User: The target is the autophagy-related protein from Stentor coeruleus: MWKFKEDHTLDERKKEVGKIARFWPDKIPMVLEKFKNSRLDNIPKAKLLCPRTYSFFQFISCLRTKLKLDSKQALYVFANEKQLVTGDKSILELYEECKDEDGFLYLKYCEHETLGCNYNLSSE

The starting nanobody, numbered sequentially, is: EVQLVESGGGQVETGGSLRLSCQASGSTFENYEPAWFRQRPGKEREFVATISPGGSRTTYGSSVKGRFTISRDNAKSTVYLQMNSLKPEDTAVYYCYAFSIFDYSWGQGTQVTVSS

In silico complex, binder last:
Amino acid sequence: MWKFKEDHTLDERKKEVGKIARFWPDKIPMVLEKFKNSRLDNIPKAKLLCPRTYSFFQFISCLRTKLKLDSKQALYVFANEKQLVTGDKSILELYEECKDEDGFLYLKYCEHETLGCNYNLSSE
Amino acid sequence: EVQLVESGGGQVETGGSLRLSCQASGSTFENYEPAWFRQRPGKEREFVATISPGGSRTTYGSSVKGRFTISRDNAKSTVYLQMNSLKPEDTAVYYCYAFSIFDYSWGQGTQVTVSS
């Protein structure tokens, strides 16, 4: 689930997307949260703006830098907690395919390829 | 987190010039797309100018194009707005804005007053 949706009503989230569209028409509104079981760092601000022209690969590069990850550390990103995002898609394409009803694109990240980052929950 | 401090505002006569500065701190400035916005009395905040991270691409609002110039100095973490041929309708609070993927921040604003 999403902490951002728990903290903000649907109407509040829609109003925020409307403001973003008015003031920053060239940006994609996004929410980025960590999977609960991930050992990666949290990013303090969940709400993000990404240029419409970015590829997903460019977004991942920026995220790795923000998280201070070196080349040996894995990073996986999922749209709507369901879909592992591949690097050749543009942020705009991903937005159009996966945006929420409130107008935000919701992404989660972790260090594991398995959905939900559930190593310890599944192991014996 | 980026913090923005504007300077260079003040009072100037019609036809005059001012140069606004916005100093960024707290983050790597080169990853930010800076912009200037303004809020005229009784109006909503409006776009003035933006410049790409590398400095090669600039975009201006139609009311300021040809009179205002945005520039950036990444070594000094600073963005500038050179305002020439100022008009009374340019009177506003001018806000520096900086965008990166993981943060967007506003400065506190600087008043520009253009007298007749």

Expert: All structures and binding effects here are computed predictions, untested by experiment.

User: Is the nanobody's CDR3 mutation F99V likely to gain or lose affinity?

Expert: Likely neither; affinity probably holds. F99 rests against the target's K27, L49 and P51. Valine keeps L49 and trades the others for W24, while the binder's R45 and W106 lose contact with target F23 and W24. The ring seems dispensable, but without a gain, F99 stays.

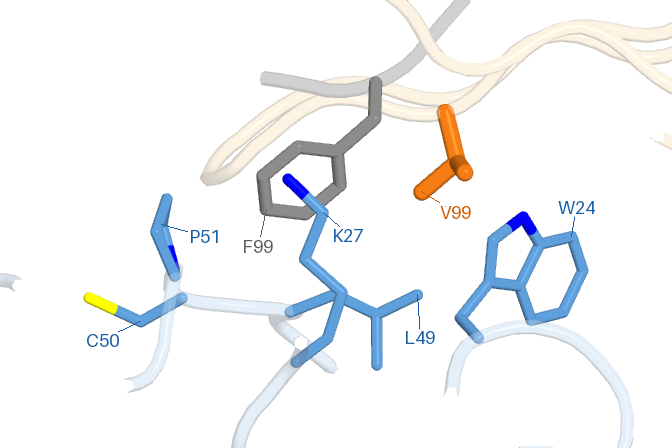
F99V near target W24, K27, L49 and P51, with the old side chain gray, the new one orange and target residues blue. Only one of the repeated predictions is pictured each time, with dashes for its possible hydrogen bonds; some don't hold up in repeat predictions, and the text doesn't count them.

User: I need to at least match the best design so far. Does S100G with I101L, D103G and Y104W clear that bar?

Expert: No, it is predicted to fall short. Originally, I101 nestles against target C50, Y54, F59 and C62, and D103 pairs with target K45, while S100 and Y104 only graze the surface. The variant has no reliable pose. Losing a charge and adding flexible glycines to CDR3 could both contribute.

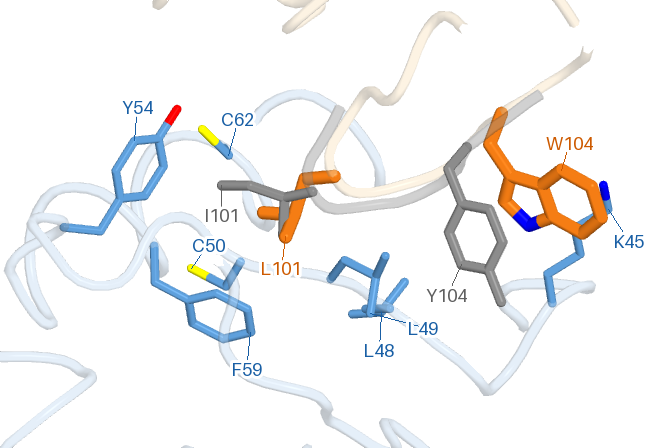
I101L and Y104W with target K45, C50, Y54, F59 and C62.

User: Is a design with E33Q, F99Q, S100V and I101W going to bind worse?

Expert: Yes, worse in the prediction. E33 in CDR1 forms a salt bridge with target K27, though it also sits near the acidic D26. Glutamine cannot keep that bridge, and the CDR3 mutations alter hydrophobic contacts. With no dependable pose, the cause stays unresolved.

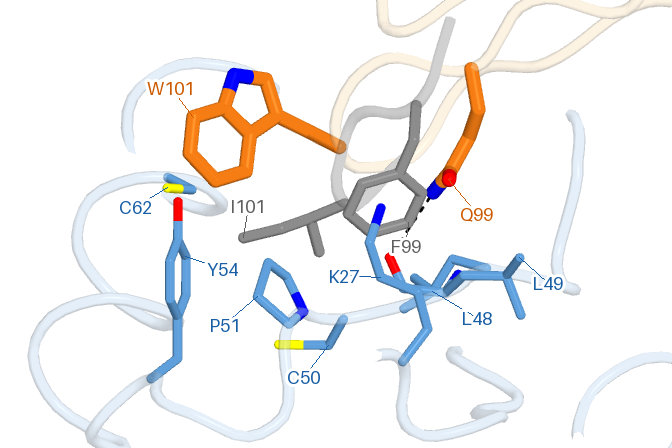
I101W and F99Q with target K27, L49, C50 and Y54.

User: Is the Y97V, S100Y, F102V, D103Q variant worse than the best design so far?

Expert: Yes, it is expected to be worse. Y97 lies against target W24, and F102 sits among target L32, L48, F59, C62, L63 and K66. The new placement is uncertain, but valines would probably fill less of both sites, and D103Q removes the charge facing target K45.

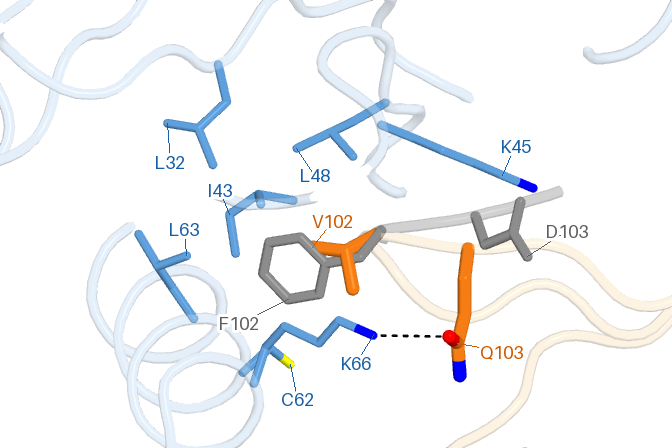
F102V and D103Q with target L32, K45, L48, L63 and K66.

User: Assess whether F99E is likely to gain or lose affinity.

Expert: Likely to lose it. No convincing pose emerges. Although target K27 is nearby, F99 also covers the nonpolar L49 and P51, where burying a carboxylate is probably costly.

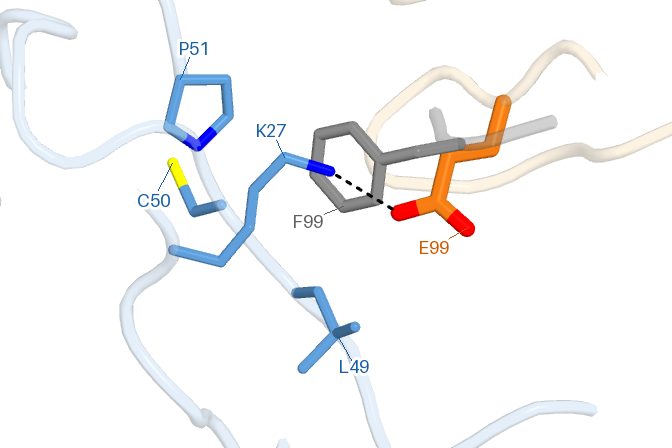
F99E with target K27, L49 and P51.

User: Does combining E33D, F99L, I101R and Y104D at least match the best design so far?

Expert: No, its predicted binding falls short. The new contacts cannot be established. Putting arginine where I101 meets the target's hydrophobic C50 and F59 is a plausible cause, though this design does not isolate it.

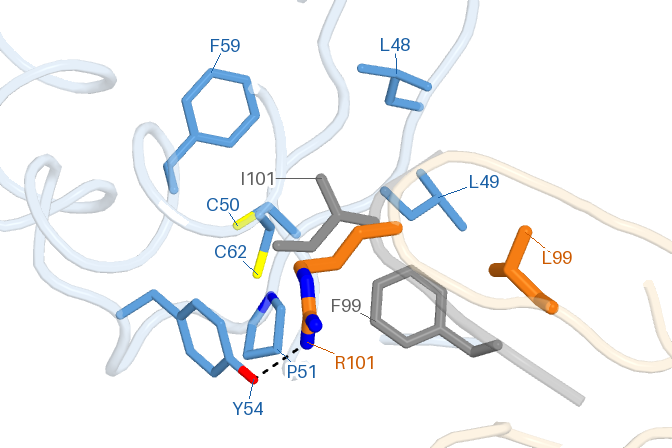
I101R and F99L with target L49, C50, F59 and C62.

User: Will F99A with I101Q bind worse?

Expert: Yes, according to the model, which finds no settled pose. Alanine offers target L49 and P51 less surface, and glutamine brings a polar amide to the patch around target F59. Either could weaken packing.

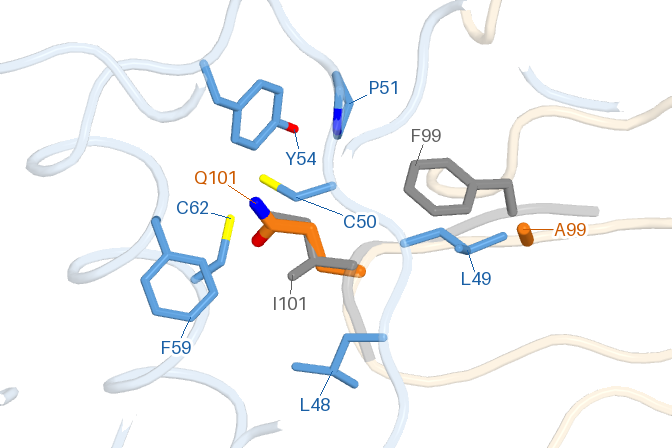
I101Q and F99A with target L49, P51, Y54 and F59.

User: Is F99I worse than the best design so far?

Expert: No, it is predicted to be equivalent. Isoleucine keeps target L49 but releases K27 and P51, and the binder's R45 and W106 again lose their contacts. As with valine, a branched hydrophobic side chain seems sufficient. The mutation is not kept.

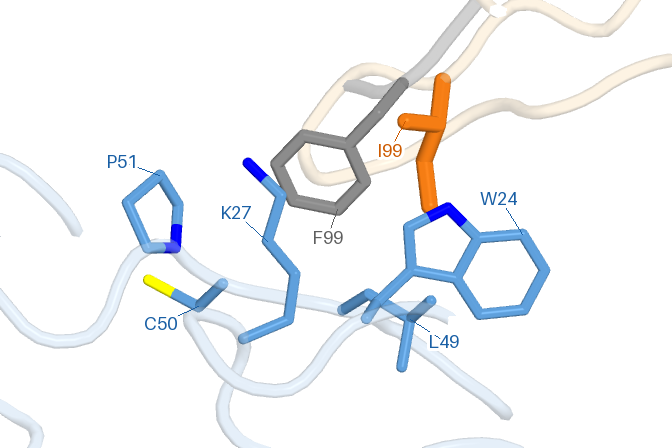
F99I with target W24, K27, L49 and P51.

User: Is F99L with I101R likely to gain or lose affinity?

Expert: Likely to lose it, with no trustworthy pose. Since position 99 tolerates other aliphatic residues against target L49, suspicion falls on the charged arginine replacing I101 beside target C50 and F59.

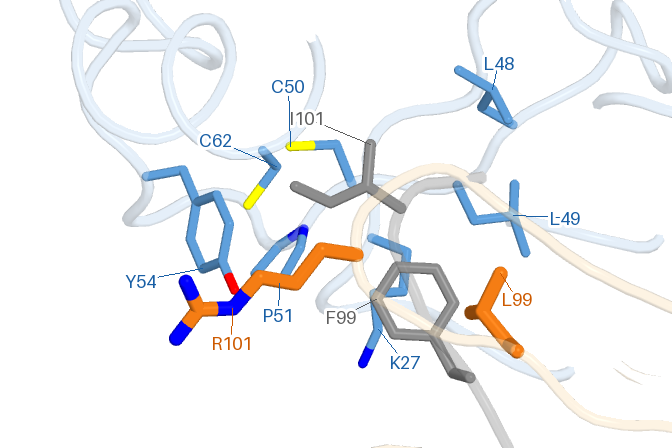
I101R and F99L with target K27, L49, C50 and Y54.

User: Does I101W alone hold its own against the best design so far?

Expert: No, it is computed to fall short and cannot be placed reliably. Tryptophan may be too bulky for isoleucine's spot against target C50, Y54, F59 and C62, so hydrophobicity alone seems insufficient.

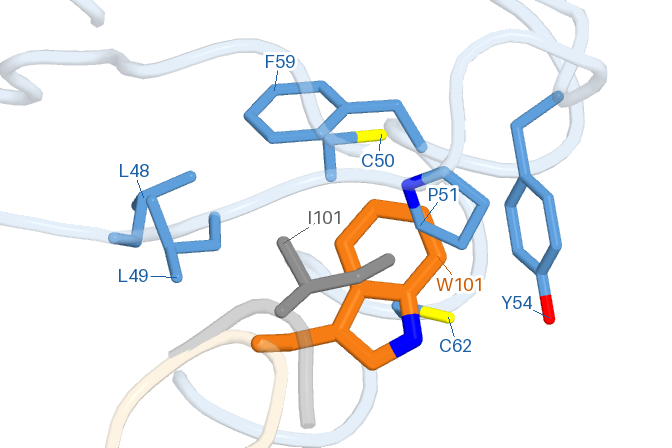
I101W with target C50, Y54, F59 and C62.

User: Is Y97L with F102E going to bind worse?

Expert: Yes, worse binding is predicted. The pair removes a ring from beside target W24 and puts an acid at the position facing the L32, L48 and L63 pocket. The pose is unresolved, but charge probably suits that oily pocket poorly, despite target K66.

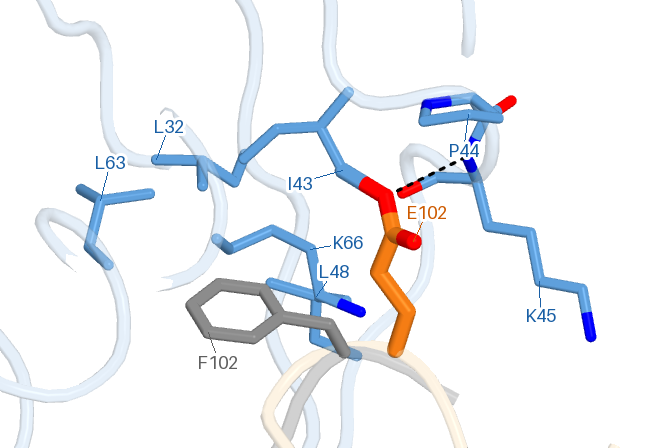
F102E with target L32, L48, L63 and K66.

User: Is F102I worse than the best design so far?

Expert: Yes, it is modelled as worse, with no clear pose. Isoleucine preserves hydrophobicity, so the target pocket around L48, F59 and L63 appears to need phenylalanine's reach or flat shape.

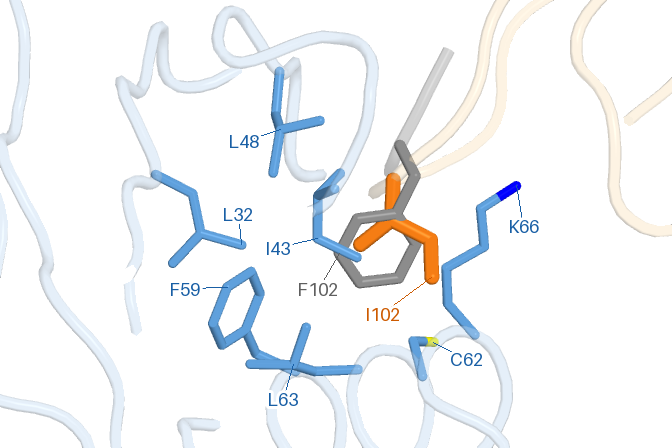
F102I with target L32, L48, F59 and L63.

User: Assess whether Y104D is likely to gain or lose affinity.

Expert: Likely to gain it. Y104 only brushes target K45 and K47, whereas D104 forms a salt bridge with K45, and the binder's D103 switches from K45 to target K66. Pairing both lysines plausibly outweighs the lost packing of binder R45 and W106 on target F23 and W24. This becomes the best design so far.

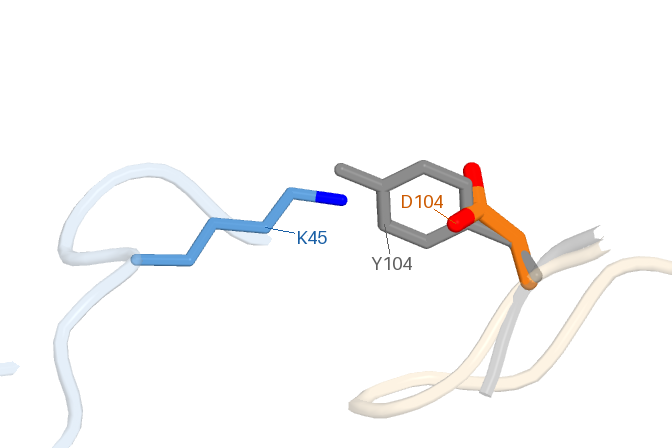
Y104D with target K45, the old binder overlaid on the new pose.

User: With Y104D setting the bar, does adding S52N clear it?

Expert: Yes, it is predicted to match it. Neither serine nor asparagine at this CDR2 position touches the target consistently, which fits the neutral result. S52 stays.

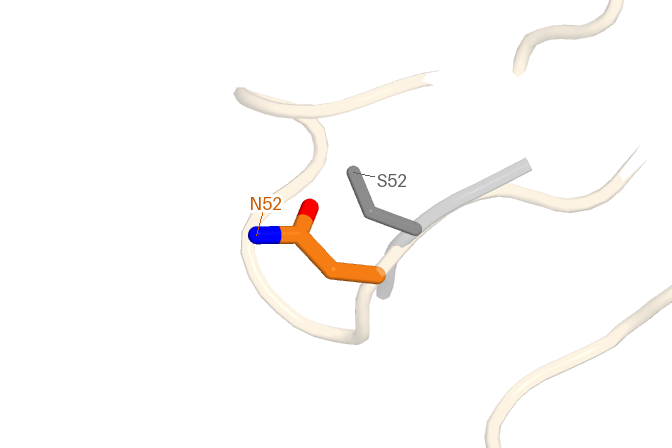
S52N, with no target residue close enough to draw.

User: Will adding T28G, E33D, R57S and F99L make binding worse?

Expert: No, it is expected to improve. D33 keeps the bridge to target K27 and, in this model, avoids the like charge of D26. L99 contacts target W24 and L49, giving up K27 and P51. Position 57 goes from grazing target T53 to grazing D26, and position 28 makes no lasting contact either way. The binder's T50 gains target W24, while F102 loses target L32. No single mutation can take the credit, and all four carry forward.

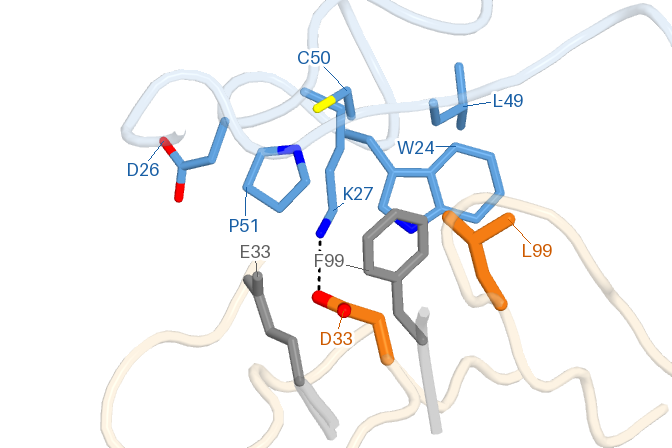
F99L and E33D with target W24, D26, K27 and L49.

User: Is adding F102Y worse than keeping the best design so far?

Expert: Yes, far worse in the prediction. Tyrosine still meets target L48, C62, L63 and K66 but loses I43 and F59. Its hydroxyl probably fits poorly in a snug, nonpolar pocket, so F102 stays.

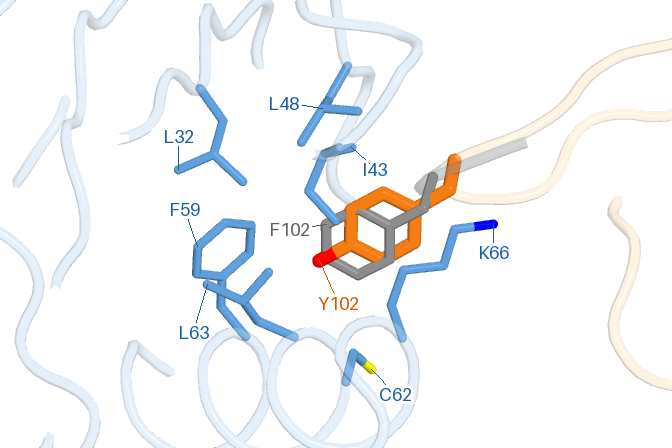
F102Y with target I43, L48, F59 and L63.

User: Is adding P34L and S100L likely to gain or lose affinity?

Expert: Likely to gain a great deal. Neither position 34 in CDR1 nor 100 in CDR3 holds a target contact, before or after. Elsewhere, binder T59 gains a hydrogen bond to the target's F23 backbone, F102 regains target L32, and I101 loses target P51 and Y54. The loops may settle differently, but the contacts do not readily explain so large a gain. Both mutations are kept.

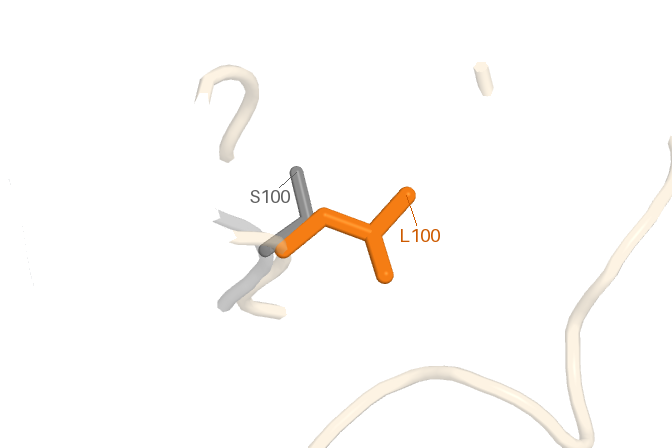
S100L, with no target residue near enough to show.

User: Which design is best overall?

Expert: The one carrying T28G, E33D, P34L, R57S, F99L, S100L and Y104D, predicted to bind far better than the start through a confidently modelled interface: EVQLVESGGGQVETGGSLRLSCQASGSGFENYDLAWFRQRPGKEREFVATISPGGSSTTYGSSVKGRFTISRDNAKSTVYLQMNSLKPEDTAVYYCYALLIFDDSWGQGTQVTVSS

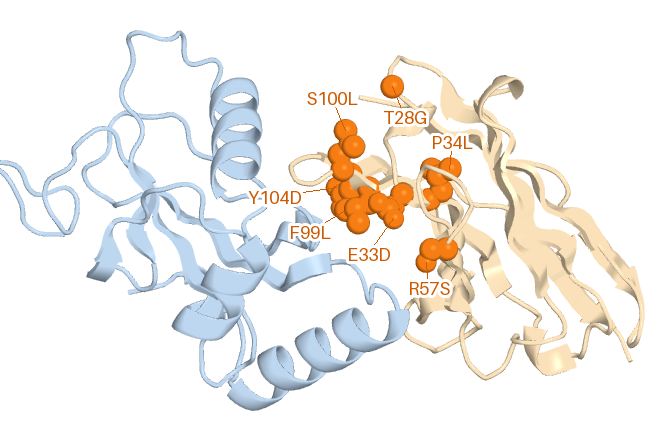
The final complex, with the target pale blue, the binder pale orange and side chains differing from the start as orange spheres.

User: What does this target want from a binder?

Expert: The predictions favor phenylalanine at binder position 102, in the target pocket lined by L32, I43, L48, F59 and L63, and isoleucine at 101 against target C50 and F59. Position 99 suits a hydrophobic residue on target L49 and needs no ring. Acids at 33, 103 and 104 pair with target K27, K66 and K45, although D33 ends up near target D26 again. Binder F47, T50, Y97 and L99 help enclose target W24, and T59 bonds to the target's F23 backbone. Leucines at 34 and 100 are favored as a pair, perhaps indirectly.

The predictions argue against an acid at 99, tryptophan and probably polar or charged residues at 101, and even conservative replacements of F102.